Q: What chemical problem does this site pose?

A: The target, the transcriptional regulator DevR (DosR) from Atribacteria, possibly just one domain of it, presents aromatic and aliphatic side chains on helices, next to a charged loop. A binder has to cover the greasy patch while accommodating the polar groups around it. Every structure and outcome here is a computed prediction, not a measurement.

Q: The binder is a nanobody, numbered sequentially rather than by an antibody scheme. Each trial alters the template, meaning the best design so far. These are the sequences.

Target: MVSTTNKTIKVFLVDDNRFFLEGLAYIIATNQQLQVVGTANNGKEALKKIGEANPNVVVTDLVLPDINGIRLAKEILNKKNDVRVIVLSIYKDPEFIKAAKKVGVFAYLYKDESVDQLNRTIIEAYRSLSIQPTKKV

Starting binder: EVQLVESGGGLVQPGGSLRLSCAASGGTISTGMIGWFRQAPGKEREFVAAIDAIYGITAYADSVKGRFTISADNSKNTAYLQMNSLKPEDTAVYYCAKFRGGEPDDWGQGTLVTVSS

Backbone model:
């Protein structure tokens, strides 16, 4: 369900590199369809803030200081059925991609690619919510 | 605070190329993101491109995709903007900036690019 007026896809970003995260948030916000509704530097902070911010899409690093991003994704998806999770990582090992898919991560992207690709993937993830909710009764 | 100095601006014909440089001192370009912005006469400053010098992720405004390439050389503490297939609408003062607190904050003084037929 996509509105053609004033609708903003709510994005939450998780990465332990505060400076990278701040720059990325600014750049994502230059896309008129996307709104960064919060950021976090670790998994515990992310879980707390996501409950309040109610994002449509969460973008998380794979490696966080307290929990890996795949486990974070599992916890988010277990608690919410109206959210999608994207992993954004420097690690290209196929086993990480397989593990992310098993947990229900929507996509696994790389930090050496473009923000344009990330934004398109965020929009695709948002659109998938109106077709196939994360959990069904 | 990082200090940024832009260079490489000038007059070029449509279809031409220029390479802008953003040399940093008093801090490193590899901490967070660094970007290029531009301001045409009578217009607001707009985003052009950004890079994270450690990870390599890049971003471009739609108006420059496929024509401009941002890069970084950490050993020279310098970011670059290669501008190809230049158009008159690319005429502007180009600024580089380091991001801080979620905003571009440490700004250079700018370099003028004029694309004129």
């Amino acid at each position: 369900m996509v509105s053609t007026t004033n609708k903003t896809i709510k994005v939450f970003l998780v990465d332990d590199n505060r400076f990278f995260l701040e720059g990325l948030a600014y750049i994502i916000a230059t896309n008129q369809q996307l709104q960064v509704v919060g950021t976090a530097n670790n998994g515990k902070e992310a879980l707390k803030k996501i409950g309040e911010a109610n994002p449509n899409v969460v973008v998380t690093d794979l490696v966080l200081p307290d929990i890996n991003g795949i486990r974070l994704a599992k916890e988010i998806l277990n608690k919410k059925n109206d959210v999608r999770v994207i992993v954004l990582s420097i690690y290209k090992d196929p086993e990480f991609i397989k593990a992310a898919k098993k947990v229900g991560v929507f996509a696994y992207l790389y930090k050496d690619e473009s923000v344009d690709q990330l934004n398109r993937t965020i929009i695709e993830a948002y659109r998938s919510l109106s077709i196939q909710p994360t959990k069904k009764v | 605070e990082v200090q940024l100095v832009e260079s490489g601006g000038g007059l070029v014909q449509p279809g031409g190329s220029l390479r802008l440089s953003c040399a940093a001192s008093g801090g490193t370009i590899s901490t967070g993101m660094i970007g290029w912005f531009r301001q045409a006469p009578g217009k607001e400053r707009e985003f052009v491109a950004a890079i994270d010098a450690i990870y390599g992720i890049t971003a471009y405004a739609d108006s420059v995709k496929g024509r401009f390439t941002i890069s970084a050389d950490n050993s020279k503490n310098t970011a670059y903007l290669q501008m190809n297939s230049l158009k008159p609408e690319d005429t502007a003062v180009y600024y580089c900036a380091k991001f801080r607190g979620g905003e571009p904050d440490d700004w250079g003084q700018g370099t003028l690019v004029t694309v004129s037929s």

In the first trial, would T31R with R100T hurt how the binder sticks?

A: Yes, it's predicted to hurt badly, and both swaps are dropped. In the template, CDR1's Thr31 rests against the target's Phe19, while CDR3's Arg100 grazes the target's Glu22. The variant has no reliable bound pose. A long cation may suit Phe19 poorly, or the charge near Glu22 may be missed.

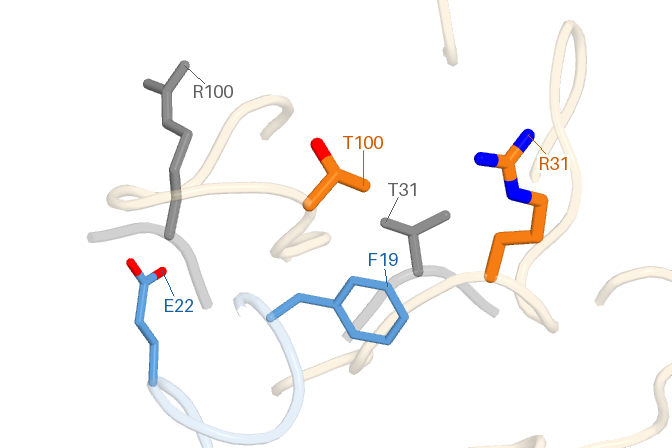
T31R and R100T near the target's Phe19 and Glu22, with old side chains gray, new ones orange and target residues blue. In every panel, a dashed line is a polar contact in that particular model; some don't hold up in repeat predictions, and the text doesn't count them.

Q: Does I57L, in CDR2, favour binding or disfavour it?

A: The prediction strongly favours it, so this becomes the template. Ile57 packs against the target's Phe20, Ser114 and Val115, and its backbone hydrogen-bonds to that of Lys111. Leucine keeps all this and also packs against Lys111, while the binder's Met33 gains contact with Phe20. Moving the branch point outward probably fits the same hydrophobic bulk in more comfortably.

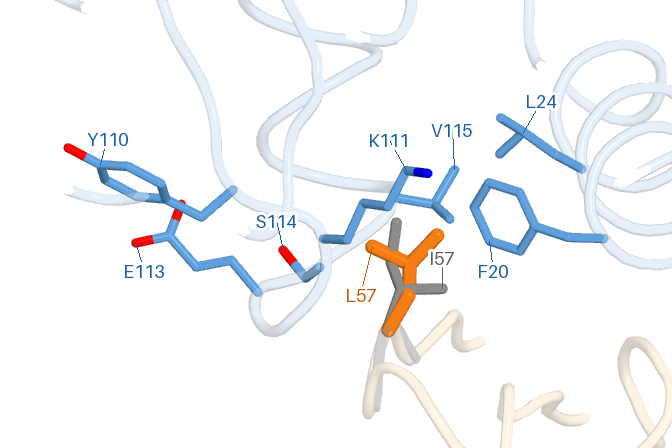
I57L among target residues including Phe20, Lys111, Ser114 and Val115.

Q: Classify L57F with F99I as affinity-enhancing, affinity-reducing or neutral.

A: Affinity-reducing in the model, so the template stays. Phe57 reaches further, adding the target's Leu24, Glu113 and Leu118. But CDR3's Phe99 lies across the target's Gly23, Tyr26 and Ile27, and isoleucine retains only Tyr26. The binder's Met33 and Ala50 also lose Ile27. Thinner coverage of that helix may outweigh the gains.

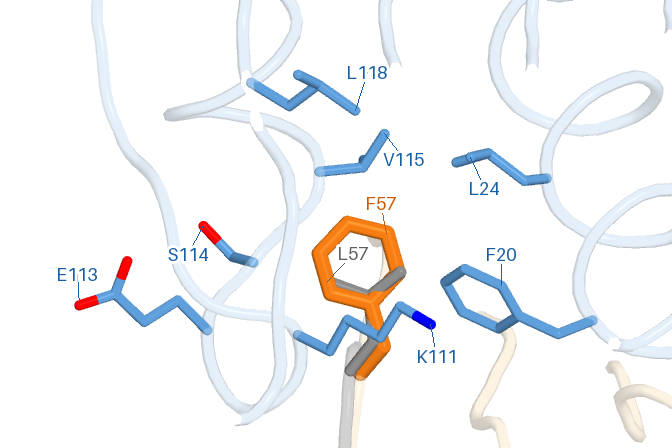
L57F with the target's Phe20, Leu24, Val115 and Leu118.

Q: Does binding get worse or better with Y55L?

A: Much worse, the prediction says, and the swap is discarded. Tyr55, in CDR2, hydrogen-bonds to the target's Asn17 and packs against Phe20, Ile90 and Lys111. With leucine, no convincing complex emerges. It offers neither a broad ring nor a hydroxyl, and this partly polar spot probably needs one or both.

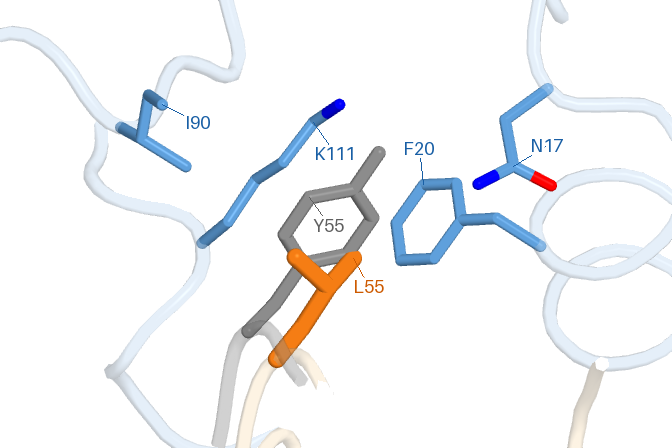
Y55L beside the target's Asn17, Phe20, Ile90 and Lys111.

Q: Rate M33R with D52E as a modification to binding.

A: Very harmful, by prediction, and neither is kept. CDR1's Met33 covers the target's Phe20, Gly23 and Ile27, and CDR2's Asp52 also meets Phe20. The variant cannot be placed with confidence. Burying arginine on that nonpolar surface is a plausible cost, though the longer acid could contribute.

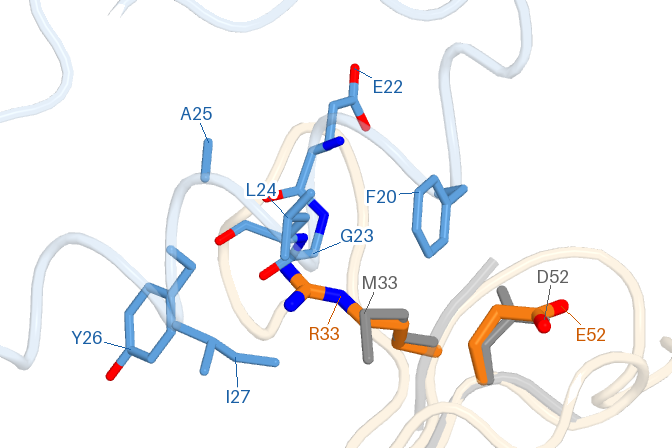
M33R and D52E laid onto the earlier design's pose, near the target's Phe20, Gly23 and Ile27.

Q: Does T31Y with F99G reduce the binder's hold?

A: Yes, the predicted hold drops sharply, so the template stands. Thr31 touches the target's Phe19, and Phe99 covers Gly23, Tyr26 and Ile27. No dependable pose remains. Glycine removes the ring and loosens the loop, which makes it the likelier cause, though tyrosine's bulk isn't tested separately.

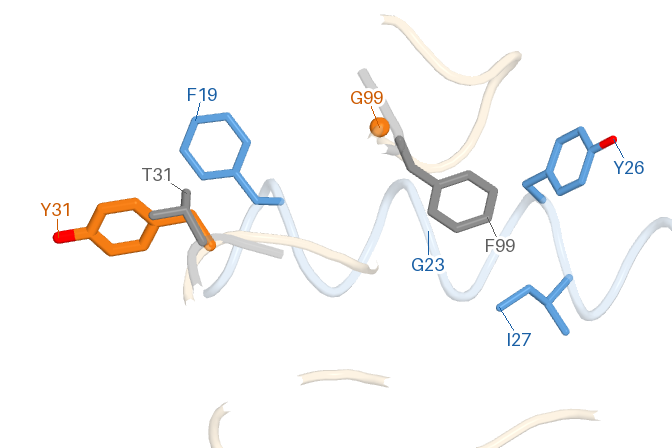
F99G and T31Y laid onto the earlier design's pose, with the target's Phe19, Gly23, Tyr26 and Ile27.

Q: Would M33W hurt how it sticks?

A: No, likely no real effect in the model, and it isn't adopted in this trial. Tryptophan keeps methionine's contacts, adds the target's Leu24 and hydrogen-bonds to the backbone of Phe20. The binder's Leu57 also gains the target's Glu113. However, the binder's Gly101 loses its backbone hydrogen bond to Glu22, so gains and losses may cancel.

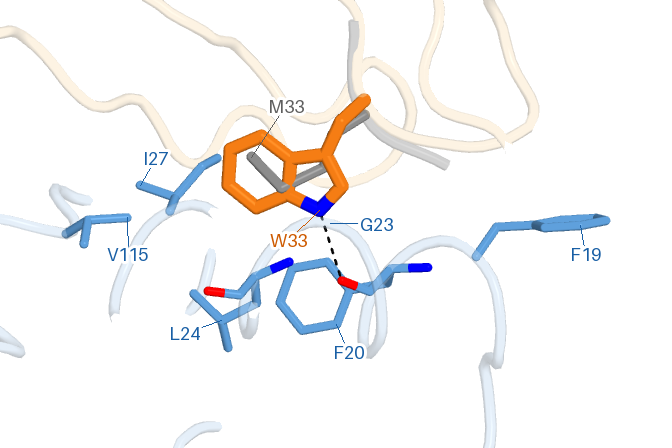
M33W against the target's Phe20, Gly23, Leu24 and Ile27.

Q: Does M33W together with P104W favour binding or disfavour it?

A: It's predicted to favour it, and both enter the template. Trp33 makes the same contacts as it does alone. In CDR3, Trp104 replaces proline against the target's Tyr26, offering a broader, aromatic face. The binder's Thr58 gains a hydrogen bond to the target's Glu113 backbone, and Phe99 reaches Glu22. Meanwhile the binder's Phe37 loses Tyr26, and Ala50 and Ala59 lose Ile27. Since M33W alone is neutral, P104W appears to make the difference, at least alongside Trp33.

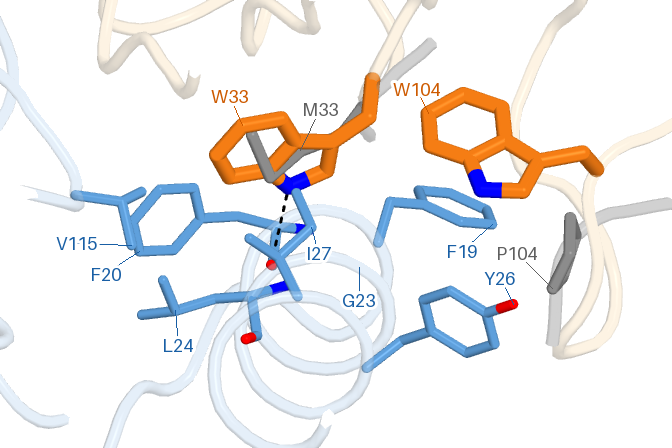
M33W and P104W with the target's Phe20, Leu24, Tyr26 and Ile27.

Q: How would you classify Y55L with L57E for affinity?

A: Strongly affinity-reducing, as computed, and both are left behind. Tyr55's hydrogen bond and packing are given up again, while an acid replaces the leucine lying against the target's Phe20 and Val115. No trustworthy pose results. Y55L already does this on an earlier template, so glutamate's own effect is unclear.

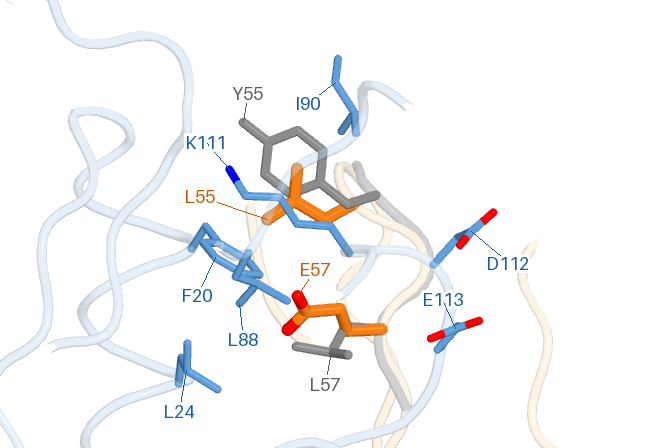
L57E and Y55L laid onto the earlier design's pose, near the target's Phe20, Ile90 and Lys111.

Q: Is binding worse or better with I54N and L57N?

A: Far worse, going by the model, so nothing changes. CDR2's Ile54 only brushes the target's Asn17, whereas Leu57 is nestled between Phe20 and the stretch from Lys111 to Val115. The variant finds no settled position. A polar amide in leucine's greasy seat is the more plausible cause.

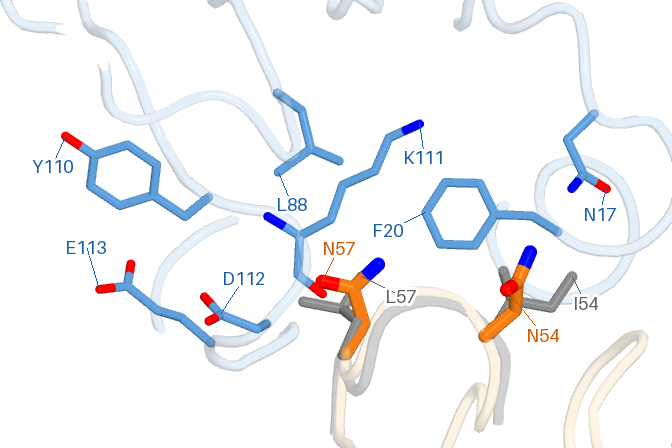
L57N and I54N laid onto the earlier design's pose, near the target's Asn17, Phe20 and Lys111.

Q: How do you rate T31N?

A: Neutral, in the prediction, and Thr31 stays. By now threonine only skims the target's Phe19, and asparagine does the same. Exchanging small polar residues at the rim seems to matter little.

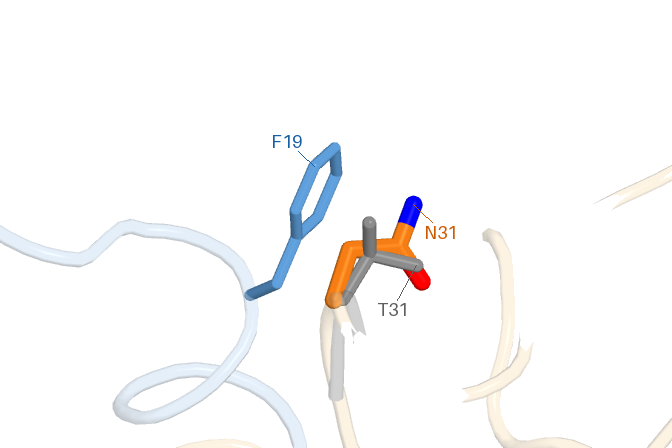
T31N next to the target's Phe19.

Q: Does D52F with R100E weaken the hold?

A: No, the modelled hold becomes firmer, and both join the template. Asp52 meets only the target's Phe20, while Phe52 packs against Phe19 as well, and the binder's Ala59 regains Ile27. Neither arginine nor glutamate at 100 makes a lasting contact. Replacing a charge with a ring beside two aromatics is the natural explanation, although the swaps aren't separated.

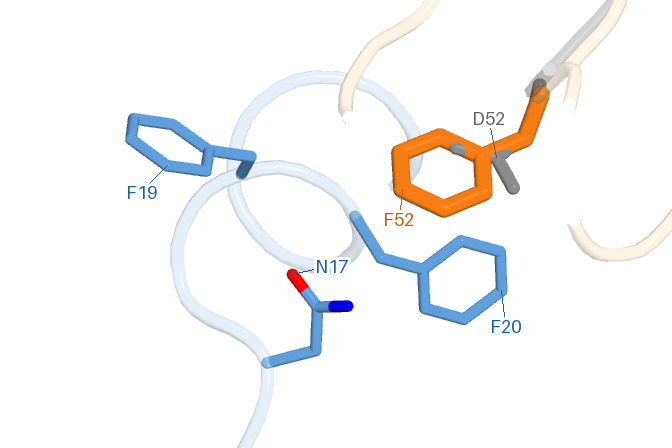
D52F beside the target's Asn17, Phe19 and Phe20.

Q: Would T31Y with L57F hurt binding?

A: No real effect is predicted, and the template is retained. Tyr31, like threonine, hardly meets the target's Phe19. Phe57 keeps leucine's packing partners and adds the target's Leu88 and Leu118, but loses the backbone hydrogen bond to Lys111, perhaps an even trade. That both are tolerated here suggests their earlier pairings suffer mainly from losing Phe99, though the template differs.

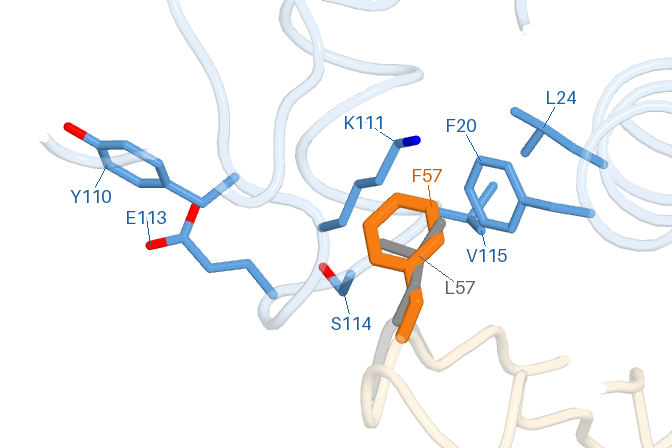
L57F among the target's Phe20, Leu24, Lys111 and Val115.

Q: Does W33F with G102L favour binding or disfavour it?

A: The model disfavours it, so neither is taken up. Phe33 packs against the same target residues as tryptophan but cannot hydrogen-bond to Phe20's backbone, and the binder's Leu57 loses Glu113. In CDR3, Gly102 just grazes the target's Glu22, and leucine adds only a faint touch on Tyr26. The lost bond may matter, but methionine lacks it too and earlier matches tryptophan, so reduced loop flexibility is also possible.

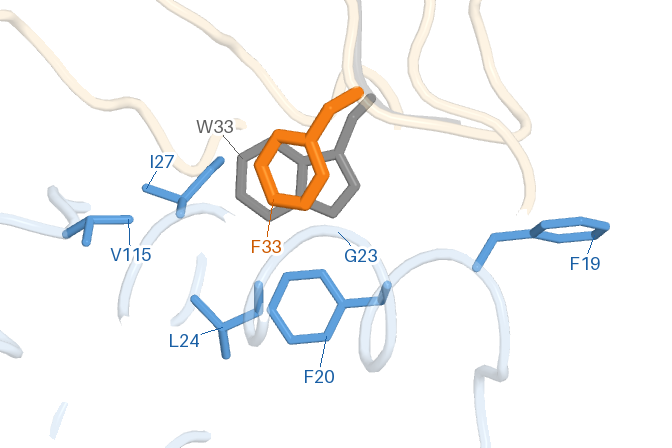
W33F against the target's Phe20, Gly23, Leu24 and Ile27.

Q: Where does W33T with L57R fall for affinity?

A: It's predicted to be strongly affinity-reducing, and both are rejected. Trp33 spans the target's Phe20, Gly23, Leu24 and Ile27, and Leu57 lies against Phe20 and Val115. The variant yields no credible pose. Threonine is probably too small to cover the helix, and arginine brings charge into a largely nonpolar space. Either could be responsible.

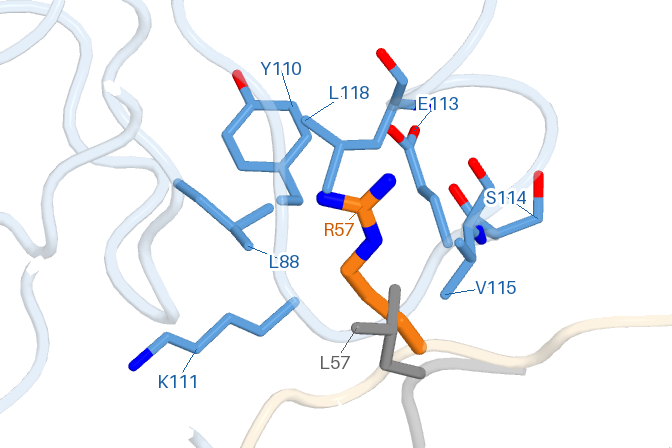
L57R laid onto the earlier design's pose, near the target's Lys111, Glu113, Val115 and Leu118.

Q: Which design comes out best overall?

A: The one carrying M33W, D52F, I57L, R100E and P104W. It is predicted to bind far better than the start, with a confidently modelled interface.

Final binder: EVQLVESGGGLVQPGGSLRLSCAASGGTISTGWIGWFRQAPGKEREFVAAIFAIYGLTAYADSVKGRFTISADNSKNTAYLQMNSLKPEDTAVYYCAKFEGGEWDDWGQGTLVTVSS

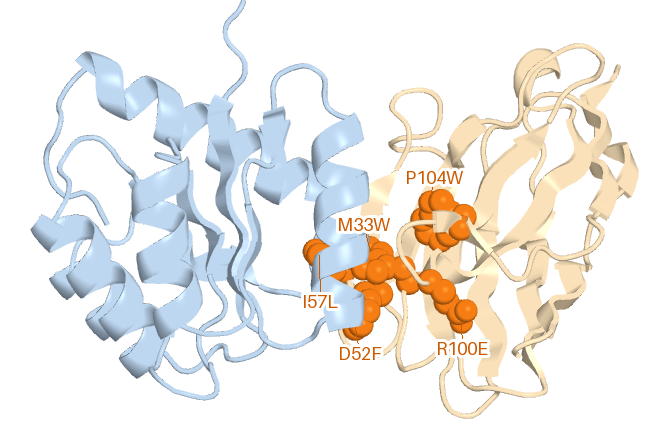
The whole final complex, with the target pale blue, the binder pale orange and side chains that differ from the start as orange spheres.

Q: What does this target want from a binder?

A: The predictions favour a hydrophobic cluster around the target's Phe20: tryptophan or methionine at binder position 33, probably phenylalanine at 52, tyrosine at 55 to reach Asn17 too, and leucine at 57, where phenylalanine seems tolerable. They also favour aromatics at 99 and 104 against the target's Tyr26.

The polar anchors persist from the start. Binder positions 57 and 58 pair their backbones with the target's Lys111, Glu113 and Val115, and the framework's Lys65 forms a salt bridge with the target's Asp116. Position 31 accepts asparagine and apparently tyrosine, while 100 makes no steady contact.

The predictions argue most directly against replacing Tyr55 with leucine. On the evidence of paired swaps, they also discourage shrinking Phe99 or putting charged or small polar side chains at 33 and 57.